Client: One tyrosine stands out on this target, the DUF4258 domain-containing protein from a Campylobacterota bacterium. It sits near the end of a helix, next to a glutamine, and a nanobody is modelled against both. What am I working with?

Consultant: Everything here about structure or binding is a computational inference; none of it has been observed in an experiment. Residues are numbered straight along each chain, not by an antibody scheme.

Target sequence: MIKFTRHSLERMNNRGISKEMIMLTIQYGENIKDKIILNCKIIKNILTKVNVEMKSKLLKLLDKGGITVVMADDASIITVYNCNR

Starting nanobody, the first parent sequence: QVQLQESGGGLVQAGGSLRLSCAASGSTSSINSMGWYRQAPGKQRELVAVIRGRLTIYADSVKGRFTISRDNAKNTVYLQMDSLRPEDTAVYYCNAIVPGGYLEAYWGQGTQVTVSS

The two are predicted to dock like this:
Amino acid sequence: MIKFTRHSLERMNNRGISKEMIMLTIQYGENIKDKIILNCKIIKNILTKVNVEMKSKLLKLLDKGGITVVMADDASIITVYNCNR
Amino acid sequence: QVQLQESGGGLVQAGGSLRLSCAASGSTSSINSMGWYRQAPGKQRELVAVIRGRLTIYADSVKGRFTISRDNAKNTVYLQMDSLRPEDTAVYYCNAIVPGGYLEAYWGQGTQVTVSS
């Protein structure tokens, strides 16, 4: 089960990243080493294949430039950031 | 191509349990992750649980009560729902994500869960 540290929760709040956005990133993102990346290219690809309500959620992620989640080996989220920074 | 078939929904009393199944068929070896969503009348569809490899993550509203699991031999994902409450009443949808040059998302048709007080 994925764990959030107090530090990662603070970064999410400061960057306007909701837990739902993290869950979507974990589901739709691509693995690169210790990262799961849901970038603008991936989001745009999915937008044509989802219902109206999911499309709305993905458009919010697109406005943030996508999300990267960095994972530790124990399934702890080390950090999160917007892909475009 | 991937096809998803959901089952296990129904009517249950509060405090009861249900187990939802989402059986995948077709090109299932390419599925990277699966998720359960729900939509109550008049509410937005919400992501309930995700499974990706050994990683699991849950919405706060169901954490500790719901468990997502996968049987790779059957290409089936389960949602074990315990300690059910009337507010868990919704249509539950599963989906599957297939990575590639373009990412593909496949959805089930949904199964109704109704929890009576």
């Amino acid at each position: 089960m994925i764990k959030f540290t107090r530090h990662s929760l603070e970064r999410m709040n400061n960057r306007g990243i909701s837990k739902e956005m993290i869950m979507l990133t974990i589901q739709y993102g691509e693995n690169i080493k210790d990262k799961i990346i849901l970038n603008c290219k991936i989001i745009k690809n999915i937008l044509t294949k989802v219902n109206v309500e999911m499309k709305s959620k993905l458009l919010k992620l697109l406005d943030k430039g996508g999300i990267t989640v960095v994972m530790a080996d124990d399934a702890s989220i080390i950090t999160v950031y917007n892909c475009n920074r | 191509q991937v096809q998803l078939q959901e089952s296990g929904g129904g009517l249950v009393q509060a405090g009861g349990s249900l187990r939802l199944s989402c059986a995948a068929s077709g090109s299932t070896s390419s599925i990277n992750s699966m998720g359960w969503y729900r939509q109550a009348p008049g509410k937005q569809r919400e992501l309930v649980a995700v499974i990706r490899g050994r990683l699991t993550i849950y919405a706060d509203s169901v954490k500790g009560r719901f468990t997502i699991s996968r049987d790779n031999a059957k290409n089936t994902v389960y949602l074990q729902m315990d300690s059910l409450r009337p507010e868990d009443t919704a249509v539950y949808y599963c989906n599957a994500i297939v990575p590639g040059g373009y990412l593909e998302a496949y959805w089930g048709q949904g199964t109704q869960v109704t929890v009576s007080s």

Consultant: The tyrosine is the target's Tyr28, beside Gln27. In the starting model, the binder's Asn95 hydrogen-bonds to both, and Ile97 rests against both. Elsewhere, the binder's Arg52 reaches the target's Ile26, Gly29 and Asn31, its Ile57 sits among Ile2, Phe4, Lys19 and Met23, and its Asp60 forms a salt bridge with Lys19.

Client: Start in CDR3, near that tyrosine. What does Ile97→Pro + Pro99→Arg do?

Consultant: This variant is predicted to improve binding, and it becomes the parent sequence. Pro97 keeps Ile97's contacts with the target's Gln27 and Tyr28. Pro99 had no steady contact, whereas the Arg99 side chain hydrogen-bonds to the backbone of Tyr28 and Gly29. Those new polar contacts may explain the gain, though the two replacements aren't separated.

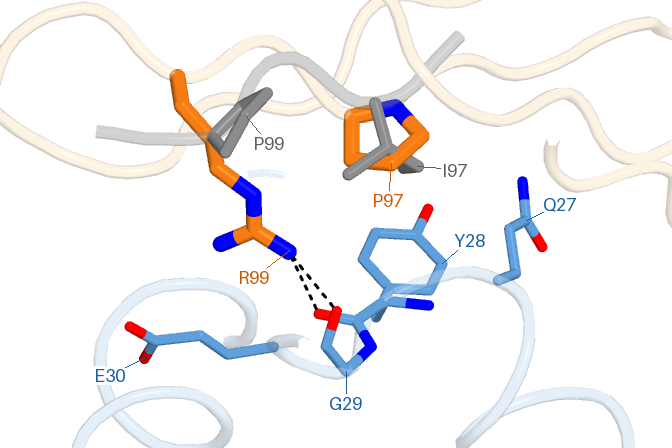
Ile97→Pro and Pro99→Arg, with the target's Gln27, Tyr28, Gly29 and Glu30. Only one of the repeated predictions is pictured each time, with dashes for its possible hydrogen bonds; the description keeps to bonds found in a majority of the models.

Client: Next door in CDR3, what about Gly100→Arg on that parent?

Consultant: Predicted affinity increases again, and Arg100 is carried forward. The contacts don't say why: neither the glycine nor the arginine has a steady target contact in this comparison.

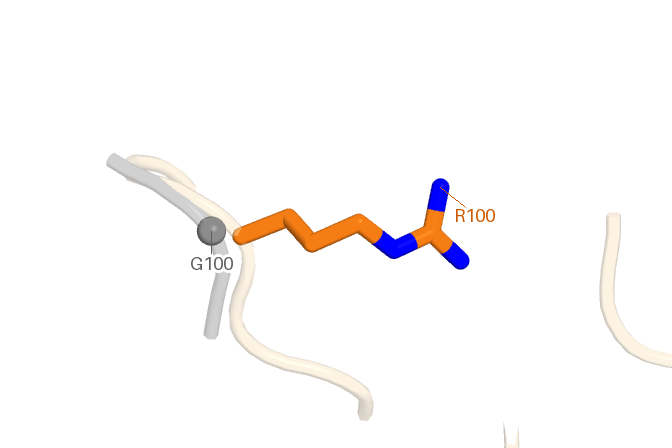
Gly100→Arg, with no target residue close enough to be drawn.

Client: Asn95, at the start of CDR3, touches both Gln27 and Tyr28. What if it becomes greasy, as Asn95→Ile?

Consultant: The predicted effect is strongly negative, so the parent sequence stays. Asn95 hydrogen-bonds to the target's Gln27 and Tyr28, with a further bond from its backbone to Gln27. Ile95 only grazes the two, and the binder's Tyr37 also loses its hydrogen bond to Gln27. A likely reason is that isoleucine's side chain cannot hydrogen-bond.

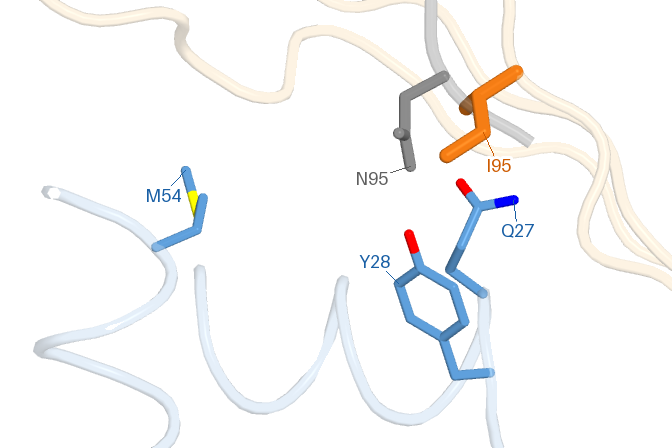
Asn95→Ile, with the target's Gln27, Tyr28 and Met54.

Client: Now a combination across CDR2 and CDR3: Thr56→Ala + Tyr58→Phe + Arg99→Ile + Ala105→Gly?

Consultant: It is predicted to weaken binding greatly and is dropped. The CDR2 contacts survive: residue 56 keeps its backbone pairing with the target's Ile2, and residue 58 keeps Met1 and its backbone hydrogen bond to Lys19. In CDR3, Ile99 loses the arginine's bonds to the backbone of Tyr28 and Gly29, and Gly105 loses the alanine's contact with Tyr28. The lost arginine bonds are a plausible cause, but the variant doesn't isolate them.

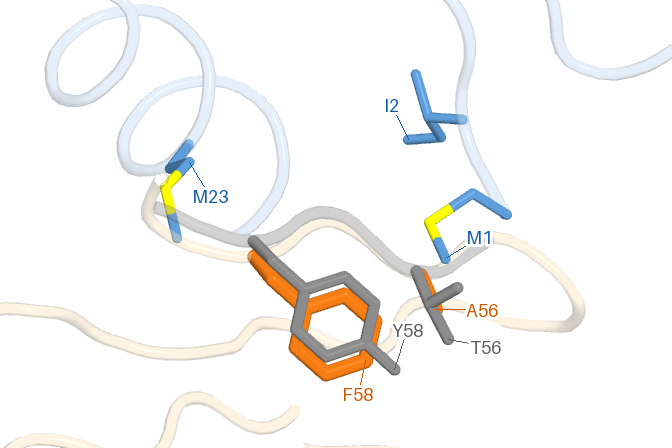
Thr56→Ala and Tyr58→Phe, with the target's Met1, Ile2 and Met23.

Client: And Gly53→Glu + Tyr58→Phe in CDR2, with Val98→Ala + Ala105→Glu in CDR3?

Consultant: This one is predicted to strengthen binding, and all four replacements enter the parent sequence. Binder Glu53 has no steady contact, and Phe58 keeps the tyrosine's contacts. Ala98 now meets the target's Ile46 and Lys49, which Val98 did not. Glu105 trades the alanine's packing on Tyr28 for a hydrogen bond to it, and adds contact with Val50. Arg99 also gains bonds to Gln27 and Lys49, while Asn95 loses its bond to Tyr28 but keeps one to Gln27. The richer CDR3 contacts may account for the gain; no single replacement can claim it.

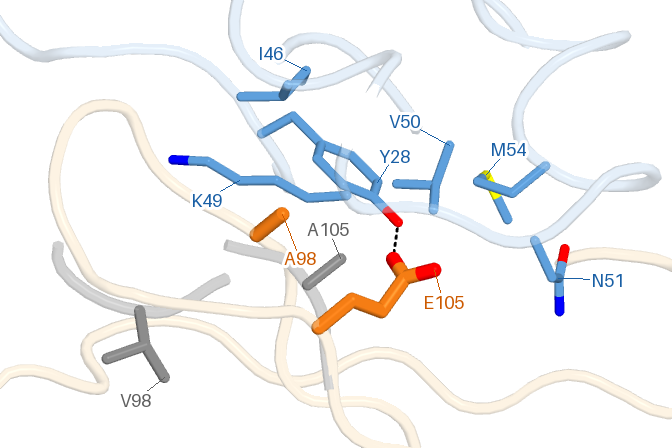
Val98→Ala and Ala105→Glu, with the target's Tyr28, Ile46, Lys49, Val50, Asn51 and Met54.

Client: Back to position 95. Would a polar aromatic do, as Asn95→Tyr?

Consultant: No, this variant is predicted to impair binding severely, and the parent sequence keeps Asn95. The hydrogen bond moves from the target's Gln27 to Tyr28. Nearby, the binder's Arg45 loses its salt bridge with the target's Glu53 and its backbone bond to Lys57. Tyrosine can still hydrogen-bond, so its greater bulk may be the problem.

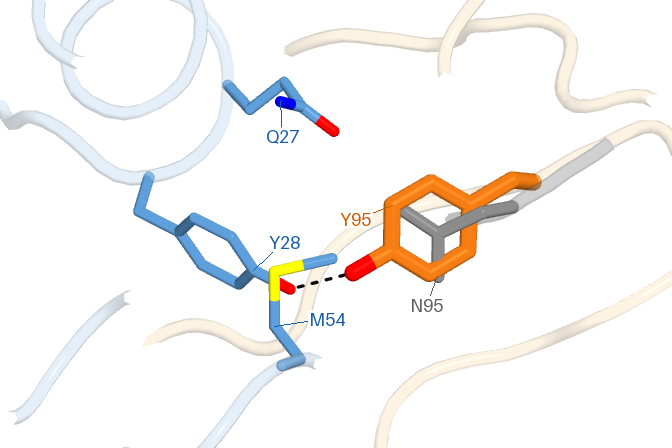
Asn95→Tyr, with the target's Gln27, Tyr28 and Met54.

Client: In CDR2, does Phe58 need its ring? Try Phe58→Val.

Consultant: Predicted affinity is about the same, and the parent sequence is unchanged. Valine gives up the contact with the target's Met1 but keeps the backbone hydrogen bond to Lys19, while the neighbouring Ala59 picks up Met23. The ring's contact seems to be worth little here.

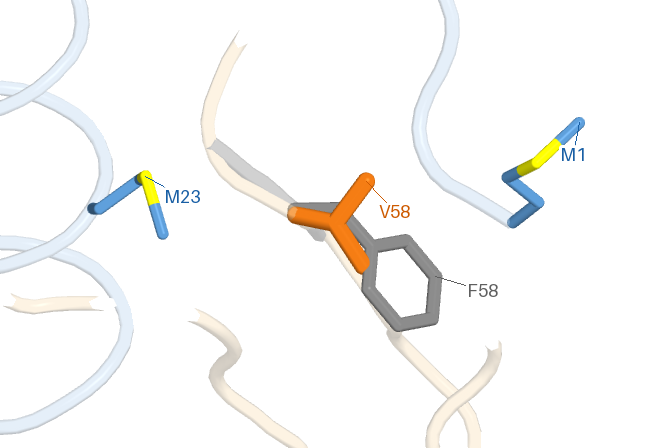
Phe58→Val, with the target's Met1 and Met23.

Client: CDR1 has an idle residue, Asn32. Could Asn32→Arg reach the target's Glu30?

Consultant: It comes close, but the predicted effect is roughly neutral, so it isn't adopted. Arg32 only skims Gly29, Glu30 and Asn31, and the binder's Arg99 loses its bonds to the backbone of Gln27 and Tyr28. Those changes may offset one another.

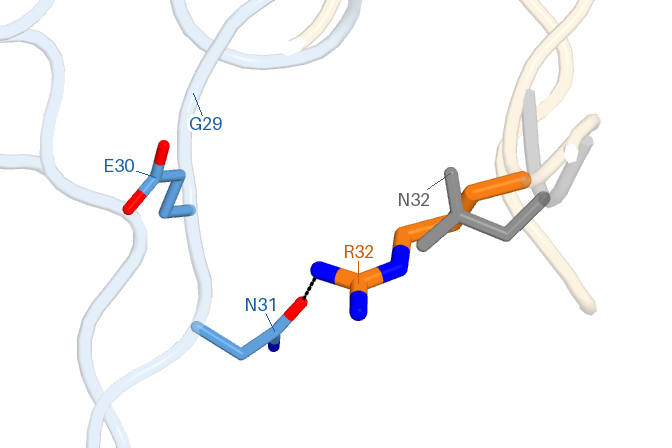
Asn32→Arg, with the target's Gly29, Glu30 and Asn31.

Client: What about Arg52→Phe + Ile57→Thr + Phe58→Ala in CDR2, plus Ala98→Ser in CDR3?

Consultant: Predicted affinity decreases sharply, and the parent sequence stands. Arg52 hydrogen-bonds to Asn31 and to the backbone of Ile26 and Gly29; Phe52 keeps only packing, on Asn31 and Ile36. Thr57 retains Ile2 but loses Phe4, Lys19 and Met23. Ala58 loses Met1, and Ser98 loses Ile46 and Lys49. Phenylalanine's side chain cannot replace arginine's hydrogen bonds, which may contribute, but the blame is shared among four replacements.

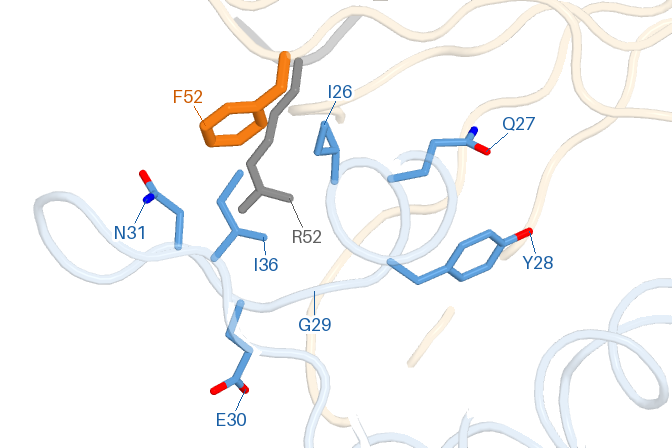
Arg52→Phe, with the target's Ile26, Gln27, Tyr28, Gly29, Glu30, Asn31 and Ile36.

Client: Consider Ser33→Val in CDR1 with Arg100→Asp + Tyr102→Thr + Leu103→Val in CDR3.

Consultant: That variant is predicted to weaken binding by a large margin, and it is set aside. Ser33 hydrogen-bonds to the backbone of the target's Gln27; Val33 merely packs there. In the current parent, Arg100 forms a salt bridge with Glu30 and lies against Ile42 and Asn45, despite having Lys41 nearby. Asp100 has no steady contact. Residues 102 and 103 offer at most a glancing touch on Lys49 either way. Aspartate carries the wrong charge to pair with Glu30, a possible factor that this combination can't isolate.

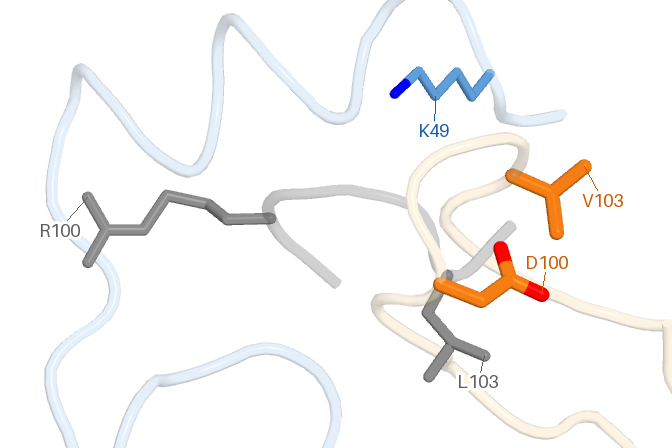
Arg100→Asp and Leu103→Val, with the old binder laid onto the new pose and the target's Lys49 shown.

Client: Now some trimming: Leu55→Ile + Phe58→Val in CDR2, Ala98→Gly + Glu105→Ser in CDR3?

Consultant: The predicted effect is strongly negative, and nothing is carried forward. Ile55 keeps the target's Ile2 and Met71, swapping Ala75 for Ile26. Gly98 loses Ile46 and Lys49, and Ser105 exchanges a hydrogen bond to Tyr28 for a light touch. Arg99 also loses its bonds to Gln27, Tyr28 and Lys49. Since Phe58→Val is roughly neutral alone, suspicion falls on the other three, perhaps on the lost CDR3 contacts.

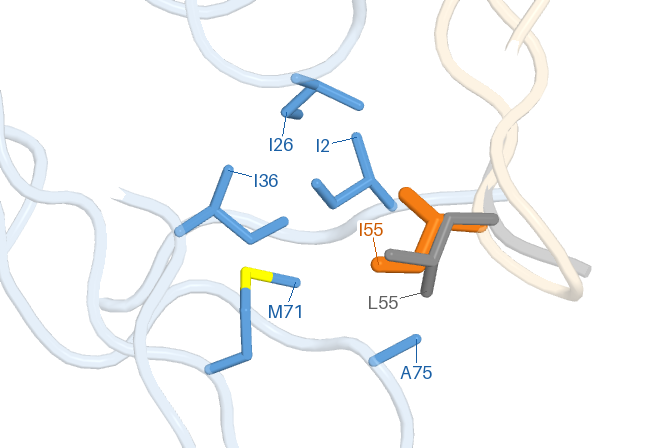
Leu55→Ile, with the target's Ile2, Ile26, Ile36, Met71 and Ala75.

Client: Is the large side chain at CDR3 position 102 needed? Take Tyr102→Gly.

Consultant: Binding is predicted to be essentially unchanged, and the parent sequence keeps its tyrosine. Both residues make only a passing contact with the target's Lys49, so there is little for the side chain to lose.

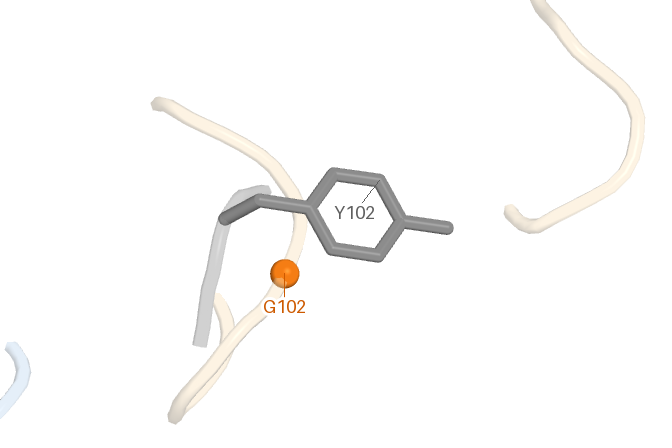
Tyr102→Gly, with no target residue close enough to be drawn.

Client: Arg52 has only been changed in company. What does Arg52→Ser do alone?

Consultant: It is predicted to impair binding, clearly though not drastically, so Arg52 stays. Ser52 just brushes the target's Ile26, losing the hydrogen bonds to Ile26, Gly29 and Asn31 and the contact with Ile36. The binder's Arg54 gains a bond to the backbone of Lys33, but Thr56 loses its backbone pairing with Ile2. Serine is polar but short, and probably cannot reach arginine's partners.

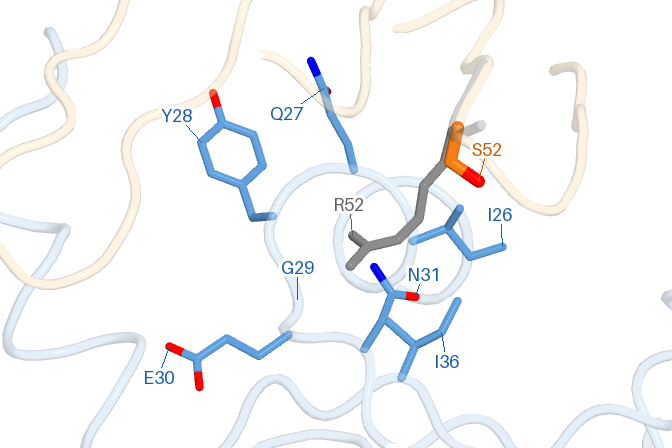
Arg52→Ser, with the target's Ile26, Gln27, Tyr28, Gly29, Glu30, Asn31 and Ile36.

Client: Could two earlier replacements work together, Phe58→Val + Tyr102→Gly?

Consultant: They make no clear difference to predicted affinity, and the parent sequence remains. Val58 again loses Met1 but keeps its backbone bond to Lys19, and Gly102 still grazes Lys49. Asn95 regains a hydrogen bond to Tyr28, with no visible benefit. Both side chains look dispensable, together as well as singly.

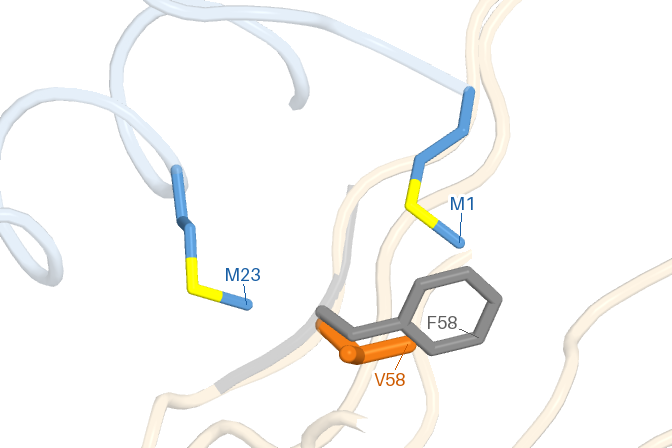
Phe58→Val, with the target's Met1 and Met23.

Client: The target's Lys19 invites an acid. How about Ile57→Asp in CDR2 with Pro97→Ile + Arg99→Pro + Glu105→Ala in CDR3?

Consultant: The variant is predicted to weaken binding heavily, and it is rejected. Asp57 does gain a salt bridge with Lys19 and keeps Ile2 and Met23, but loses Phe4. Ile97 makes the same contacts as Pro97. Pro99, however, loses every steady contact of Arg99, and Ala105 only skims Tyr28. The lost CDR3 polar contacts may outweigh the new salt bridge, though the replacements can't be judged separately.

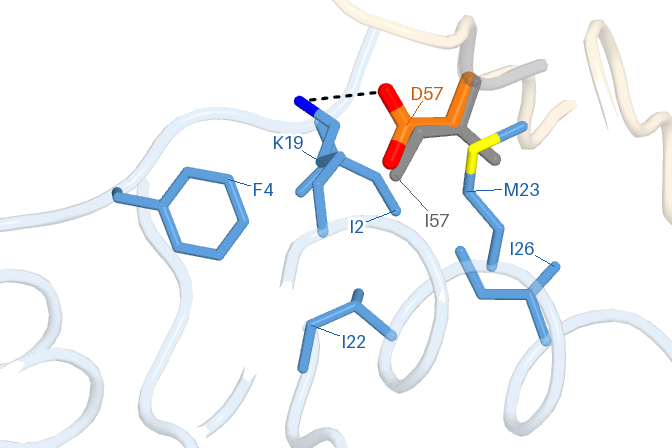
Ile57→Asp, with the target's Ile2, Phe4, Lys19, Ile22, Met23 and Ile26.

Client: And Thr56→Gly, in CDR2?

Consultant: Predicted affinity holds about level, so the parent sequence is kept. Gly56 preserves the backbone pairing with the target's Ile2. That pairing doesn't use the threonine side chain, which probably explains the tolerance.

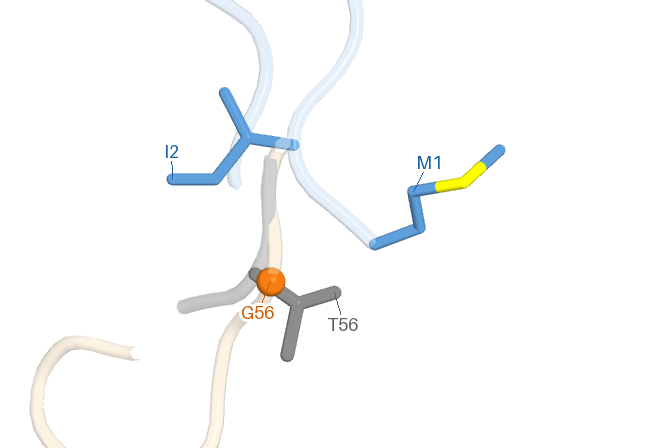
Thr56→Gly, with the target's Met1 and Ile2.

Client: Where does that leave the design?

Consultant: The best design is the parent sequence that gained Glu53, Phe58, Ala98 and Glu105, on top of Pro97, Arg99 and Arg100. It is predicted to bind far better than the starting nanobody.

Final nanobody: QVQLQESGGGLVQAGGSLRLSCAASGSTSSINSMGWYRQAPGKQRELVAVIRERLTIFADSVKGRFTISRDNAKNTVYLQMDSLRPEDTAVYYCNAPARRGYLEEYWGQGTQVTVSS

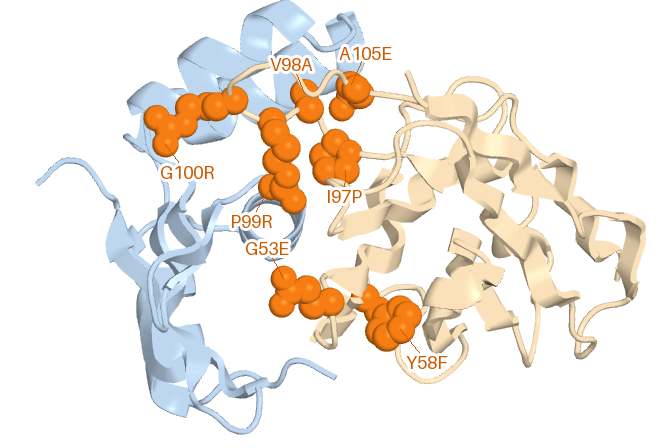
The whole final complex, target pale blue and binder pale orange, with the side chains that differ from the start as orange spheres.

Client: So what does this target want from a binder?

Consultant: The predictions favor a compact, hydrogen-bonding residue at binder position 95, facing the target's Gln27 and Tyr28: asparagine outperforms both isoleucine and tyrosine there. They favor a long, polar arginine at 52, reaching Ile26, Gly29 and Asn31; serine alone costs affinity, and phenylalanine appears only in a poor combination.

With less certainty, because the replacements came in groups, they favor arginine at 99 for the exposed backbone around Tyr28, a small alanine at 98 beside Ile46 and Lys49, and glutamate at 105 near Tyr28. Arginine at 100 helps when added alone, and its later pairing with Glu30 suggests keeping a positive charge there. At 57, a greasy isoleucine among Ile2, Phe4 and Met23 remains the safer choice, though its alternatives were never tested alone.

Positions 56, 58 and 102 look tolerant, so they offer freedom more than affinity. What to avoid is giving up the polar contacts around Gln27, Tyr28 and Gly29, or assuming that one new salt bridge will make up for them.